The target is a DUF2513 domain-containing protein from Pseudomonas, possibly only one domain of it.

Target sequence: MKRDWELVREILLDIEALDKGHHFFPHRIENHSSDSVSYHLHLLEQAGLVECADHRPLSGELVRIGKALTLTGHDLLDLIRDENLWVLKKAFLTEHLGGITIDALKTTMALYPSDSGASFNVSRHAQNDAVFN

Starting binder, an 80-residue minibinder: SERREELRRMLERLYAEARELKKIREKTKENMRRFKRFFSESYQADMWYQEGYRGDPEIRRLFERHFREFQKALRVEERL

Backbone model:
């Protein structure tokens, strides 16, 4: 199966939005096959973005479930959360790097900082006028 | 507890939904989404039941009743 970065983004958003005590089951993603969702959940766990666990339904087959985003998972999601910036970043990575990888995303994110980074930089400039001790 | 009461209400709702899902005969996007939501919620209820409620007679009765209808709903979805 190929990586689907829209599905990755959707899974991360859904796990972030989980109510207390709820877990991410692959069936939560209605527009994709459960096999594809499970594959992507495995990739996200391998990358250290999602904390997972096993659950054995009474059917007897183990299923991997998503419990929570890791700190790294939150950081990555924040970088791809804005849909407009995400569309631009996907287009750039697809055209110029032949695809999207976590390393490519991190590199491109450094070139196109988040809204939070922009707000912080504005505050620093204002403080430079006020004080140097 | 709050979790127990949430699980009890969930099992009653899921039982009723399983009975409606058995009536579905058409493979439409809306019907297939309805099945996926039902399976997702049923698996969540299954997890909670196994974690702490197997020994609760009321919850066990509700879960077993729901589970029988769940299996029928699963067969309907598979045939579509």

Everything said here about structure or binding comes from computation; none of it has been measured in an experiment.

The first candidate carries a single edit, L74K, made to the starting binder. L74 sits on helix 3 and has no steady contact with the target, so a greasy side chain gives way to a long, positively charged one at a place the interface hardly uses. If the binder takes on L74K, its engagement with the target will likely be enhanced, by a plain margin. The modelled K74 makes only slight contact with the target's S59 and G60, so the contacts explain little. One possible reason is that a charged side chain suits this exposed edge better than leucine does. L74K is carried forward, and this binder becomes the current lead.

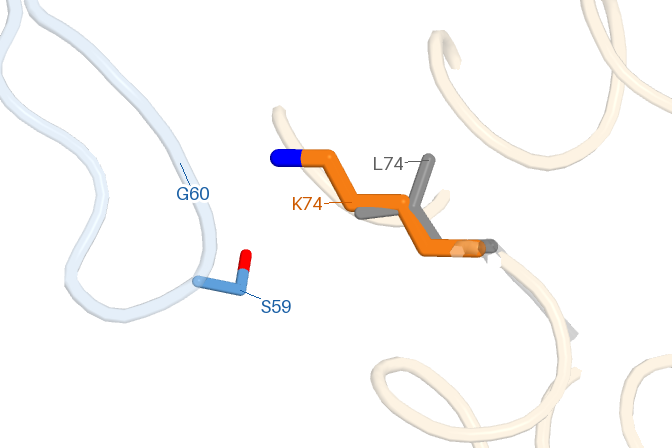
Close-up of L74K beside the target's S59 and G60, with the old side chain in gray, the new one in orange and the target's residues in blue. The close-ups each come from a single predicted structure, whose polar contacts are dashed; a bond that most other predictions lack is treated as absent in the text.

The next candidate adds E6R to the current lead. E6 is on helix 1, where its side chain hydrogen-bonds to the target's H22. The edit swaps a negative charge for a positive one at the same spot. For the E6R variant, the predicted binding affinity declines, plainly but not drastically. R6 still hydrogen-bonds to H22 in the model, while K36 of the binder no longer rests against the target's H27. A likely reason is charge: histidine can itself become positive, and would then favor a glutamate over an arginine. The lead stays as it was.

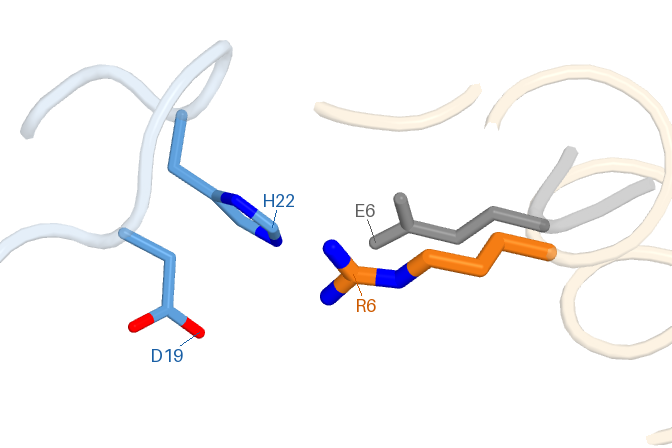
Close-up of E6R near the target's D19 and H22.

Three edits arrive together in this candidate: F39Y + M47T + R54W. On helix 2 of the lead, F39 lies against the target's H27, and M47 fills a space among H23, F25, H55 and I65. R54, in the loop after that helix, only grazes L58. Following F39Y + M47T + R54W, this binder is predicted to bind the target far more weakly. The variant's placement is too uncertain for its new contacts to be read. Threonine is smaller and more polar than methionine, which may leave a greasy spot poorly filled, but the three edits can't be told apart here. The lead is unchanged.

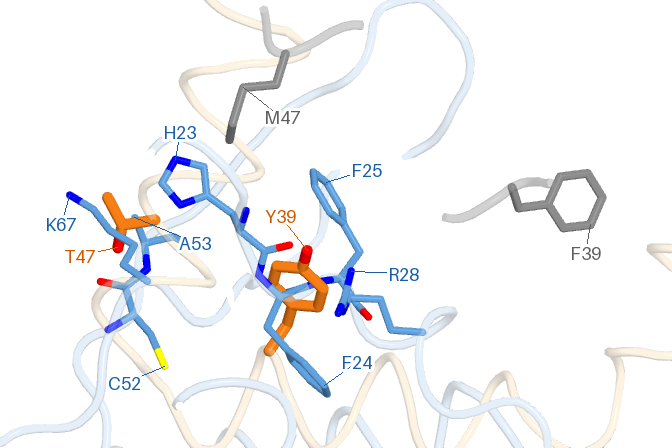
Close-up of F39Y and M47T, with the variant laid onto the earlier design's pose, near target residues including H23, F25 and R28.

Now the candidate is K36N + Q44H + D46M, all on helix 2. In the lead, K36 lies along the target's H27 and E30 and its side chain hydrogen-bonds to the backbone of I29 and H32. Q44 touches H22 and F25 and hydrogen-bonds to the backbone of H23. D46 touches P57 and L58, with hydrogen bonds to the backbone of L58 and S59 and to the S59 side chain. Adding K36N + Q44H + D46M to the binder should make binding much weaker. The model doesn't settle on a trustworthy arrangement, so the replacement contacts are unknown. One plausible factor is that methionine can't supply the hydrogen bonds aspartate made, though the loss can't be assigned to any one edit. The lead holds its place.

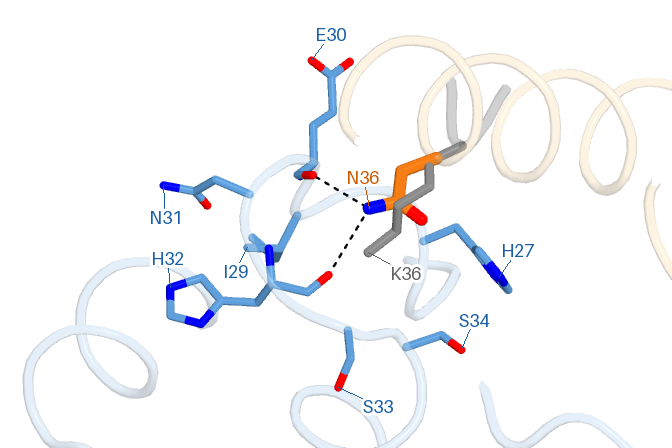
Close-up of K36N near the target's H27, I29, E30 and H32.

This candidate tests position 47 alone, with M47N. As before, M47 sits on helix 2 against the target's H23, F25, H55 and I65. Asparagine is shorter and carries a polar amide. The predicted effect of M47N on binding is strongly detrimental. Again the variant can't be placed with confidence, so what N47 touches is an open question. The likely reason is polarity: a small amide is a poor replacement for a flexible, greasy side chain beside F25 and I65. The lead does not change.

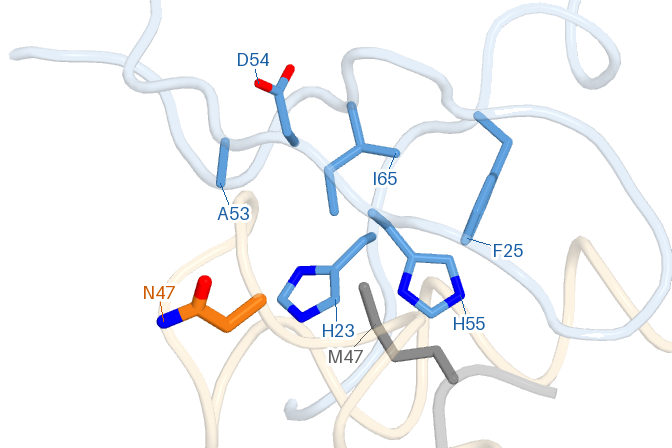
Close-up of M47N, with the variant laid onto the earlier design's pose, near the target's H23, F25, H55 and I65.

The following candidate combines E20K + F39L + E77L. E20, on helix 1, and E77, on helix 3, have no steady contact with the target. F39, on helix 2, lies against H27. The likely effect of E20K + F39L + E77L is that binding gets much stronger. K20 and L77 still have no steady contact, and L39 keeps the contact with H27. The larger changes are elsewhere: the binder's Y43 gains a hydrogen bond to the target's E61 and also rests against E61 and V63, while D46 gives up its contact with L58 and its hydrogen bonds to S59. The edited residues' own contacts don't explain the gain, and none of the three can be credited alone. All three are carried forward, joining L74K in the new current lead.

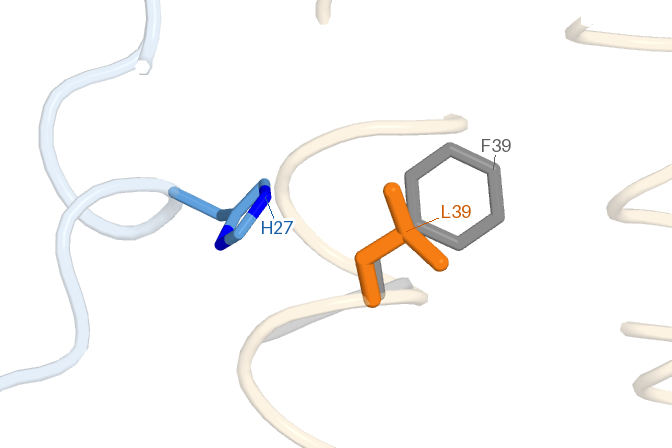
Close-up of F39L against the target's H27.

Y43W is the single edit in this candidate. Y43, on helix 2, now touches the target's F25, H27, P57, E61 and V63 and hydrogen-bonds to E61. Tryptophan is also aromatic, but larger. If the binder takes on Y43W, its engagement with the target will likely be badly impaired. W43 keeps F25, H27 and P57 but loses E61 and V63, and the binder's M47 loses its contact with F25. Tryptophan's bulk probably doesn't fit the space that tyrosine fills while reaching E61. The lead stays in place.

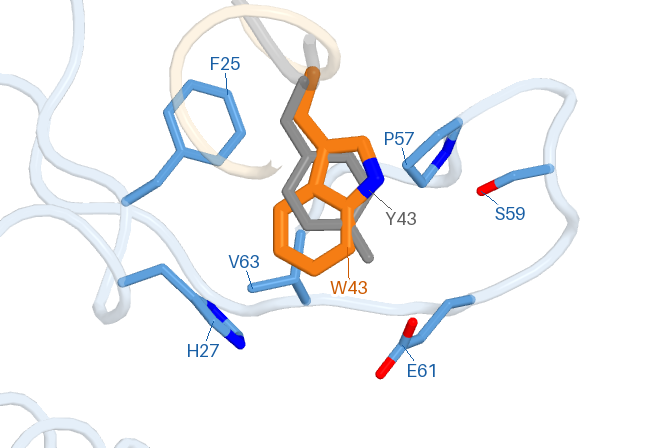
Close-up of Y43W near the target's F25, H27, P57, S59, E61 and V63.

Here the edits are S40G + Q50N + K74N. On helix 2, S40 lies against the target's H27 and R28, while Q50 touches L58 and its side chain hydrogen-bonds to the backbone of R56. On helix 3, K74 forms a salt bridge with E61 in the current lead. For the S40G + Q50N + K74N variant, the binding affinity is predicted to decline sharply. No reliable set of new contacts comes with that prediction. Asparagine has no charge with which to keep K74's salt bridge, which may contribute, but the edits can't be separated. The lead is kept.

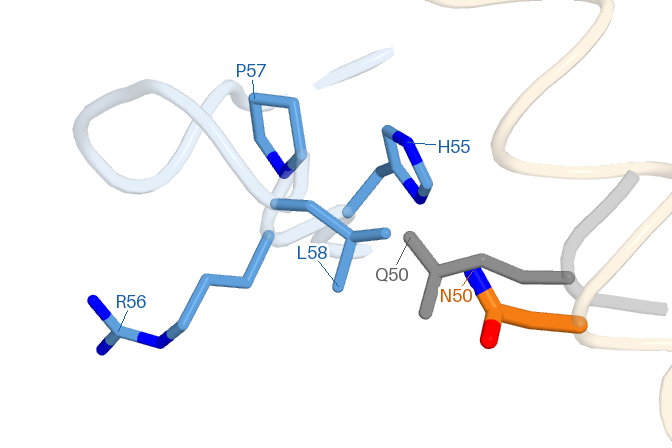
Close-up of Q50N near the target's H55, R56, P57 and L58.

The candidate Q44D changes one residue on helix 2. Q44 touches the target's H22 and F25 and hydrogen-bonds to the backbone of H23. Aspartate is shorter and negatively charged. Following Q44D, this binder is expected to bind the target far more weakly. D44 still touches H22 and F25 and gains a hydrogen bond to H22, but the one to the H23 backbone is gone. Around it, the binder's M10 reaches H22, R33 forms a salt bridge with E30, and Y43 trades its E61 and V63 contacts for S59. The likely reason is that the shorter side chain can't replace glutamine's link to H23. The lead remains.

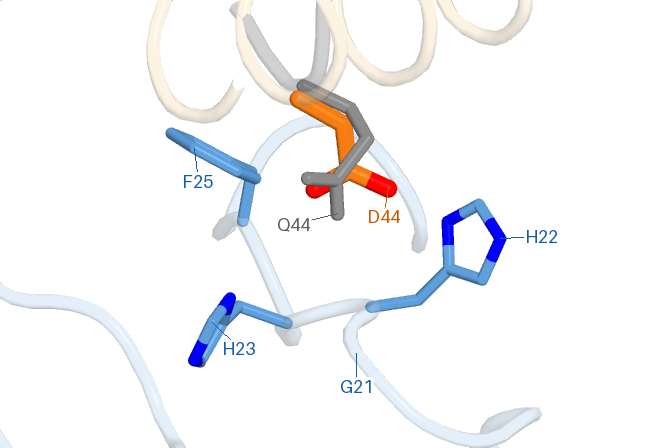
Close-up of Q44D near the target's G21, H22, H23 and F25.

Another set of three comes next: Y43F + Q50I + F67W. Y43 and Q50, on helix 2, have the contacts already described, including hydrogen bonds to E61 and to the R56 backbone. F67, on helix 3, lies against the target's L58 and S59. Adding Y43F + Q50I + F67W to the binder should make binding much weaker. F43 keeps only F25 and H27, I50 touches P57 and L58 without the hydrogen bond, and W67 makes just light contact with L58 and S59. The K74 salt bridge with E61 also disappears. Phenylalanine and isoleucine side chains can't hydrogen-bond, which fits the losses, but each edit's share is unknown. The lead stands.

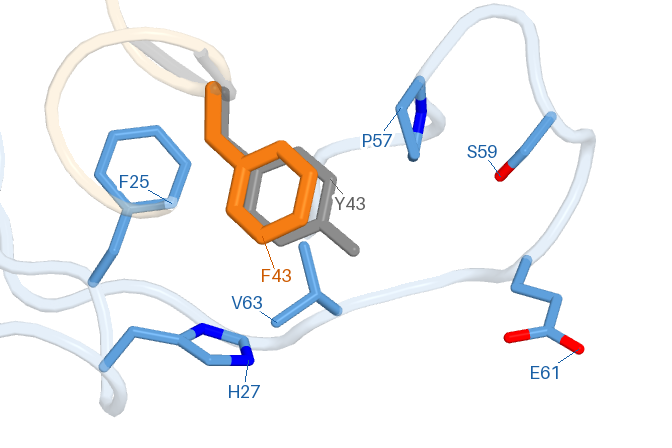
Close-up of Y43F near the target's F25, H27, P57, S59, E61 and V63.

M47L returns to position 47 on helix 2, where M47 touches the target's H23, F25, H55 and I65. Leucine is greasy too, but branched and less flexible. The predicted effect of M47L on binding is neutral. L47 holds on to H23, F25 and H55 and lets go of I65. The near tie probably reflects how alike the two side chains are in polarity and size. With no gain to carry forward, the lead keeps methionine.

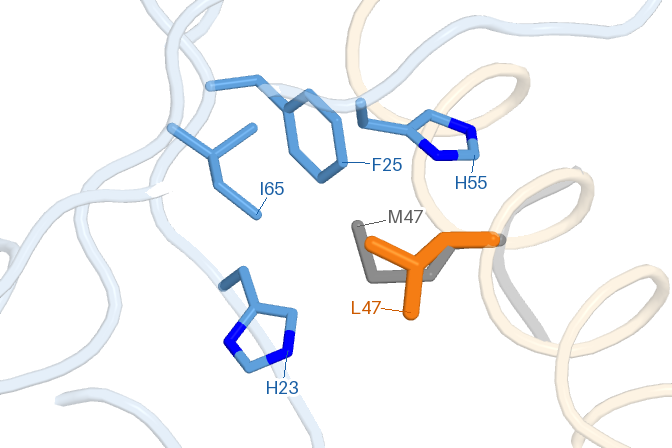
Close-up of M47L near the target's H23, F25, H55 and I65.

The edit in this candidate is S40H. S40, a small residue on helix 2, lies against the target's H27 and R28. Histidine brings a much larger ring. The likely effect of S40H is that binding gets weaker, by a plain margin. H40 keeps H27 and R28 and adds F25, and the binder's R3 gains a hydrogen bond to the backbone of the target's K20. More contacts, then, don't mean a better prediction. A likely reason is bulk, with the ring crowding a place that suits a small side chain. The lead is unaltered.

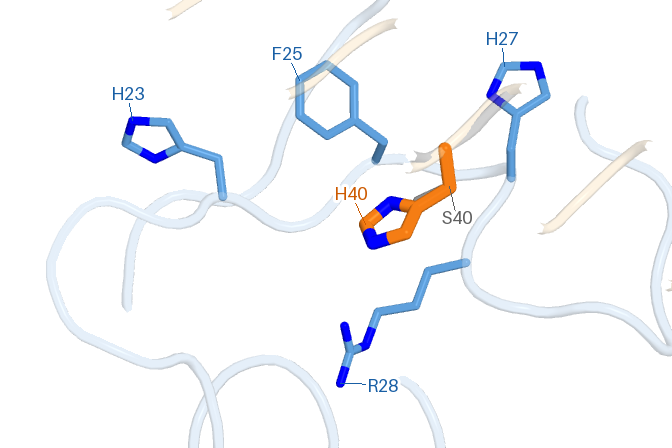
Close-up of S40H near the target's H23, F25, H27 and R28.

F67Q acts on helix 3, where F67 lies against the target's L58 and S59. Glutamine is polar and has no aromatic ring. If the binder takes on F67Q, its engagement with the target will likely be severely impaired. Q67 hydrogen-bonds to S59 and to the backbone of L58. The binder's D46 regains L58 and its hydrogen bonds to S59 but loses one to H55, and Y43 no longer rests against E61 and V63. It seems that polar links don't make up for losing a greasy ring beside L58. The lead goes on unchanged.

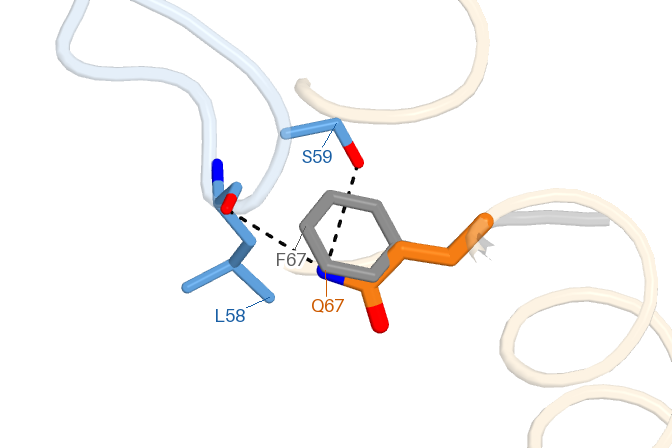
Close-up of F67Q near the target's L58 and S59.

The same position changes again in K22R + R60K + F67L. K22, on helix 1, and R60, on helix 3, have no steady contact with the target, and both edits preserve the positive charge. F67 touches L58 and S59. For the K22R + R60K + F67L variant, the binding affinity is predicted to fall steeply. R22 and K60 still have no steady contact, while L67 keeps S59 and loses L58. D46 again picks up L58 and S59, and Y43 loses E61 and V63 entirely. Leucine's smaller, non-aromatic side chain may be what costs the L58 contact, although the candidate doesn't isolate that edit. The lead is retained.

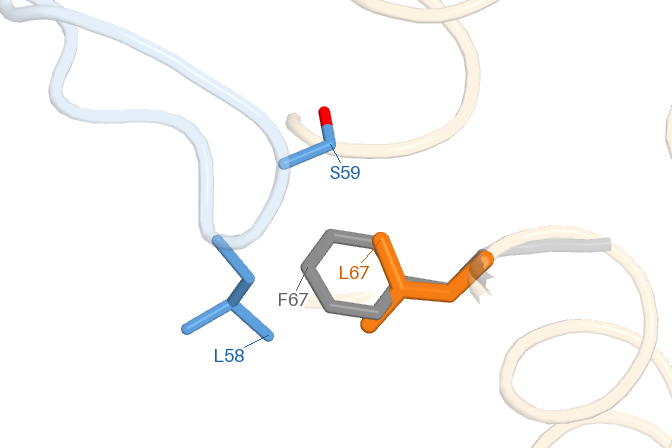
Close-up of F67L near the target's L58 and S59.

With S40D, a negative charge takes the place of S40 on helix 2, next to the target's H27 and R28. Following S40D, this binder is predicted to bind the target far more weakly. D40 touches both residues and does form a salt bridge with R28. Elsewhere, D46 gains L58 but loses its hydrogen bond to H55, and Y43 no longer rests against E61 and V63. The new charge pairing apparently doesn't pay for what shifts around it, though the contacts don't show why those shifts occur. The lead is still the one to beat.

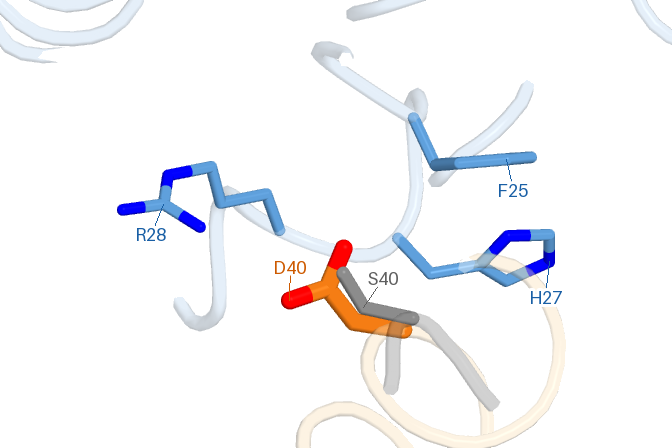
Close-up of S40D near the target's F25, H27 and R28.

This candidate joins R3H + W48Y + K74H. R3, on helix 1, only brushes the target's G21. W48, on helix 2, rests against G21 and H22, and its side chain hydrogen-bonds to the backbone of G21. K74, on helix 3, holds its salt bridge with E61. Adding R3H + W48Y + K74H to the binder should make binding much weaker. The modelled complex is too unsure to show what replaces these contacts. Tyrosine offers a smaller aromatic surface than tryptophan, a possible part of the loss, but no single edit can be blamed. The lead is not replaced.

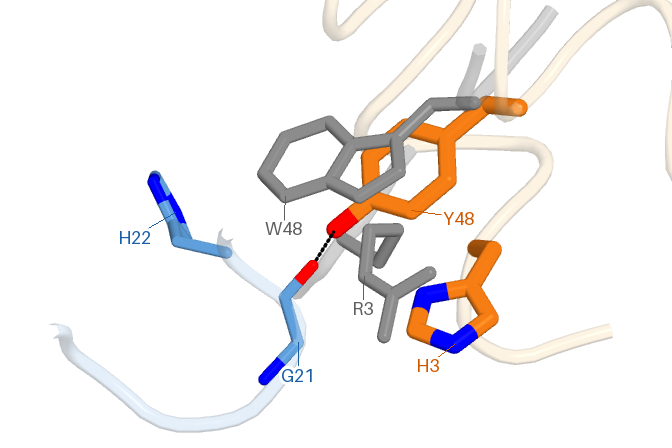
Close-up of R3H and W48Y near the target's G21 and H22.

In Q44I, the glutamine on helix 2 that touches the target's H22 and F25 and hydrogen-bonds to the H23 backbone becomes a greasy, branched side chain. The predicted effect of Q44I on binding is strongly detrimental. I44 keeps only F25. Nearby, the binder's S40 loses R28 and W48 loses G21. Isoleucine's side chain can't hydrogen-bond, so the link to H23 is lost, and that is the likely reason. The lead stays as it is.

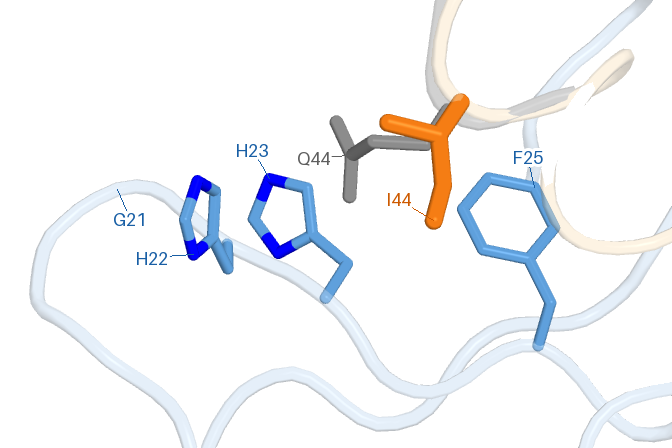
Close-up of Q44I near the target's G21, H22, H23 and F25.

The overall best is therefore the starting binder with L74K + E20K + F39L + E77L, predicted to bind far more strongly than the start: SERREELRRMLERLYAEARKLKKIREKTKENMRRFKRFLSESYQADMWYQEGYRGDPEIRRLFERHFREFQKAKRVLERL

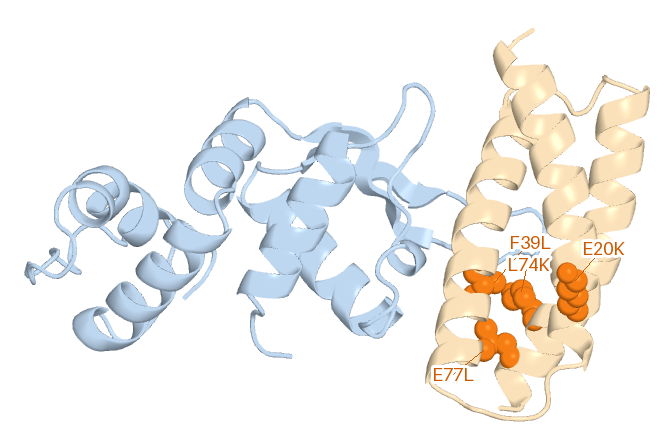
The whole final complex, with the target in pale blue, the binder in pale orange and the side chains that differ from the start as orange spheres.

What the predictions favor is a binder whose second helix carries most of the interface. At position 47 they favor a greasy, medium-sized side chain for the pocket around H23, F25 and H55: methionine and leucine come out level, while asparagine does badly. Position 43 favors tyrosine, which combines an aromatic ring with a hydrogen bond to E61; tryptophan alone loses that bond, and phenylalanine loses it too, though in mixed company. Position 44 favors glutamine, whose reach to the H23 backbone neither aspartate nor isoleucine reproduces. Position 40 favors a small, uncharged serine over histidine or aspartate, even when the replacement adds contacts.

On helix 3, position 67 favors phenylalanine against L58. Glutamine fails there by itself, and leucine and tryptophan appear only in losing combinations. Lysine at 74 is favored over leucine, and later pairs with E61. On helix 1, glutamate at 6 is favored over arginine beside H22.

Other lessons are less certain. K36, D46, W48 and Q50 make hydrogen bonds that look worth keeping, but they were changed only alongside other residues. R37 has a salt bridge with E30 and was never varied. The gain from E20K + F39L + E77L belongs to the set, not to any one member.

The things to avoid are polar swaps in the greasy contacts, extra bulk where the fit is close, and the loss of side chains that hydrogen-bond to the target's backbone. A new hydrogen bond or salt bridge is no guarantee of a better prediction if it disturbs the contacts around it.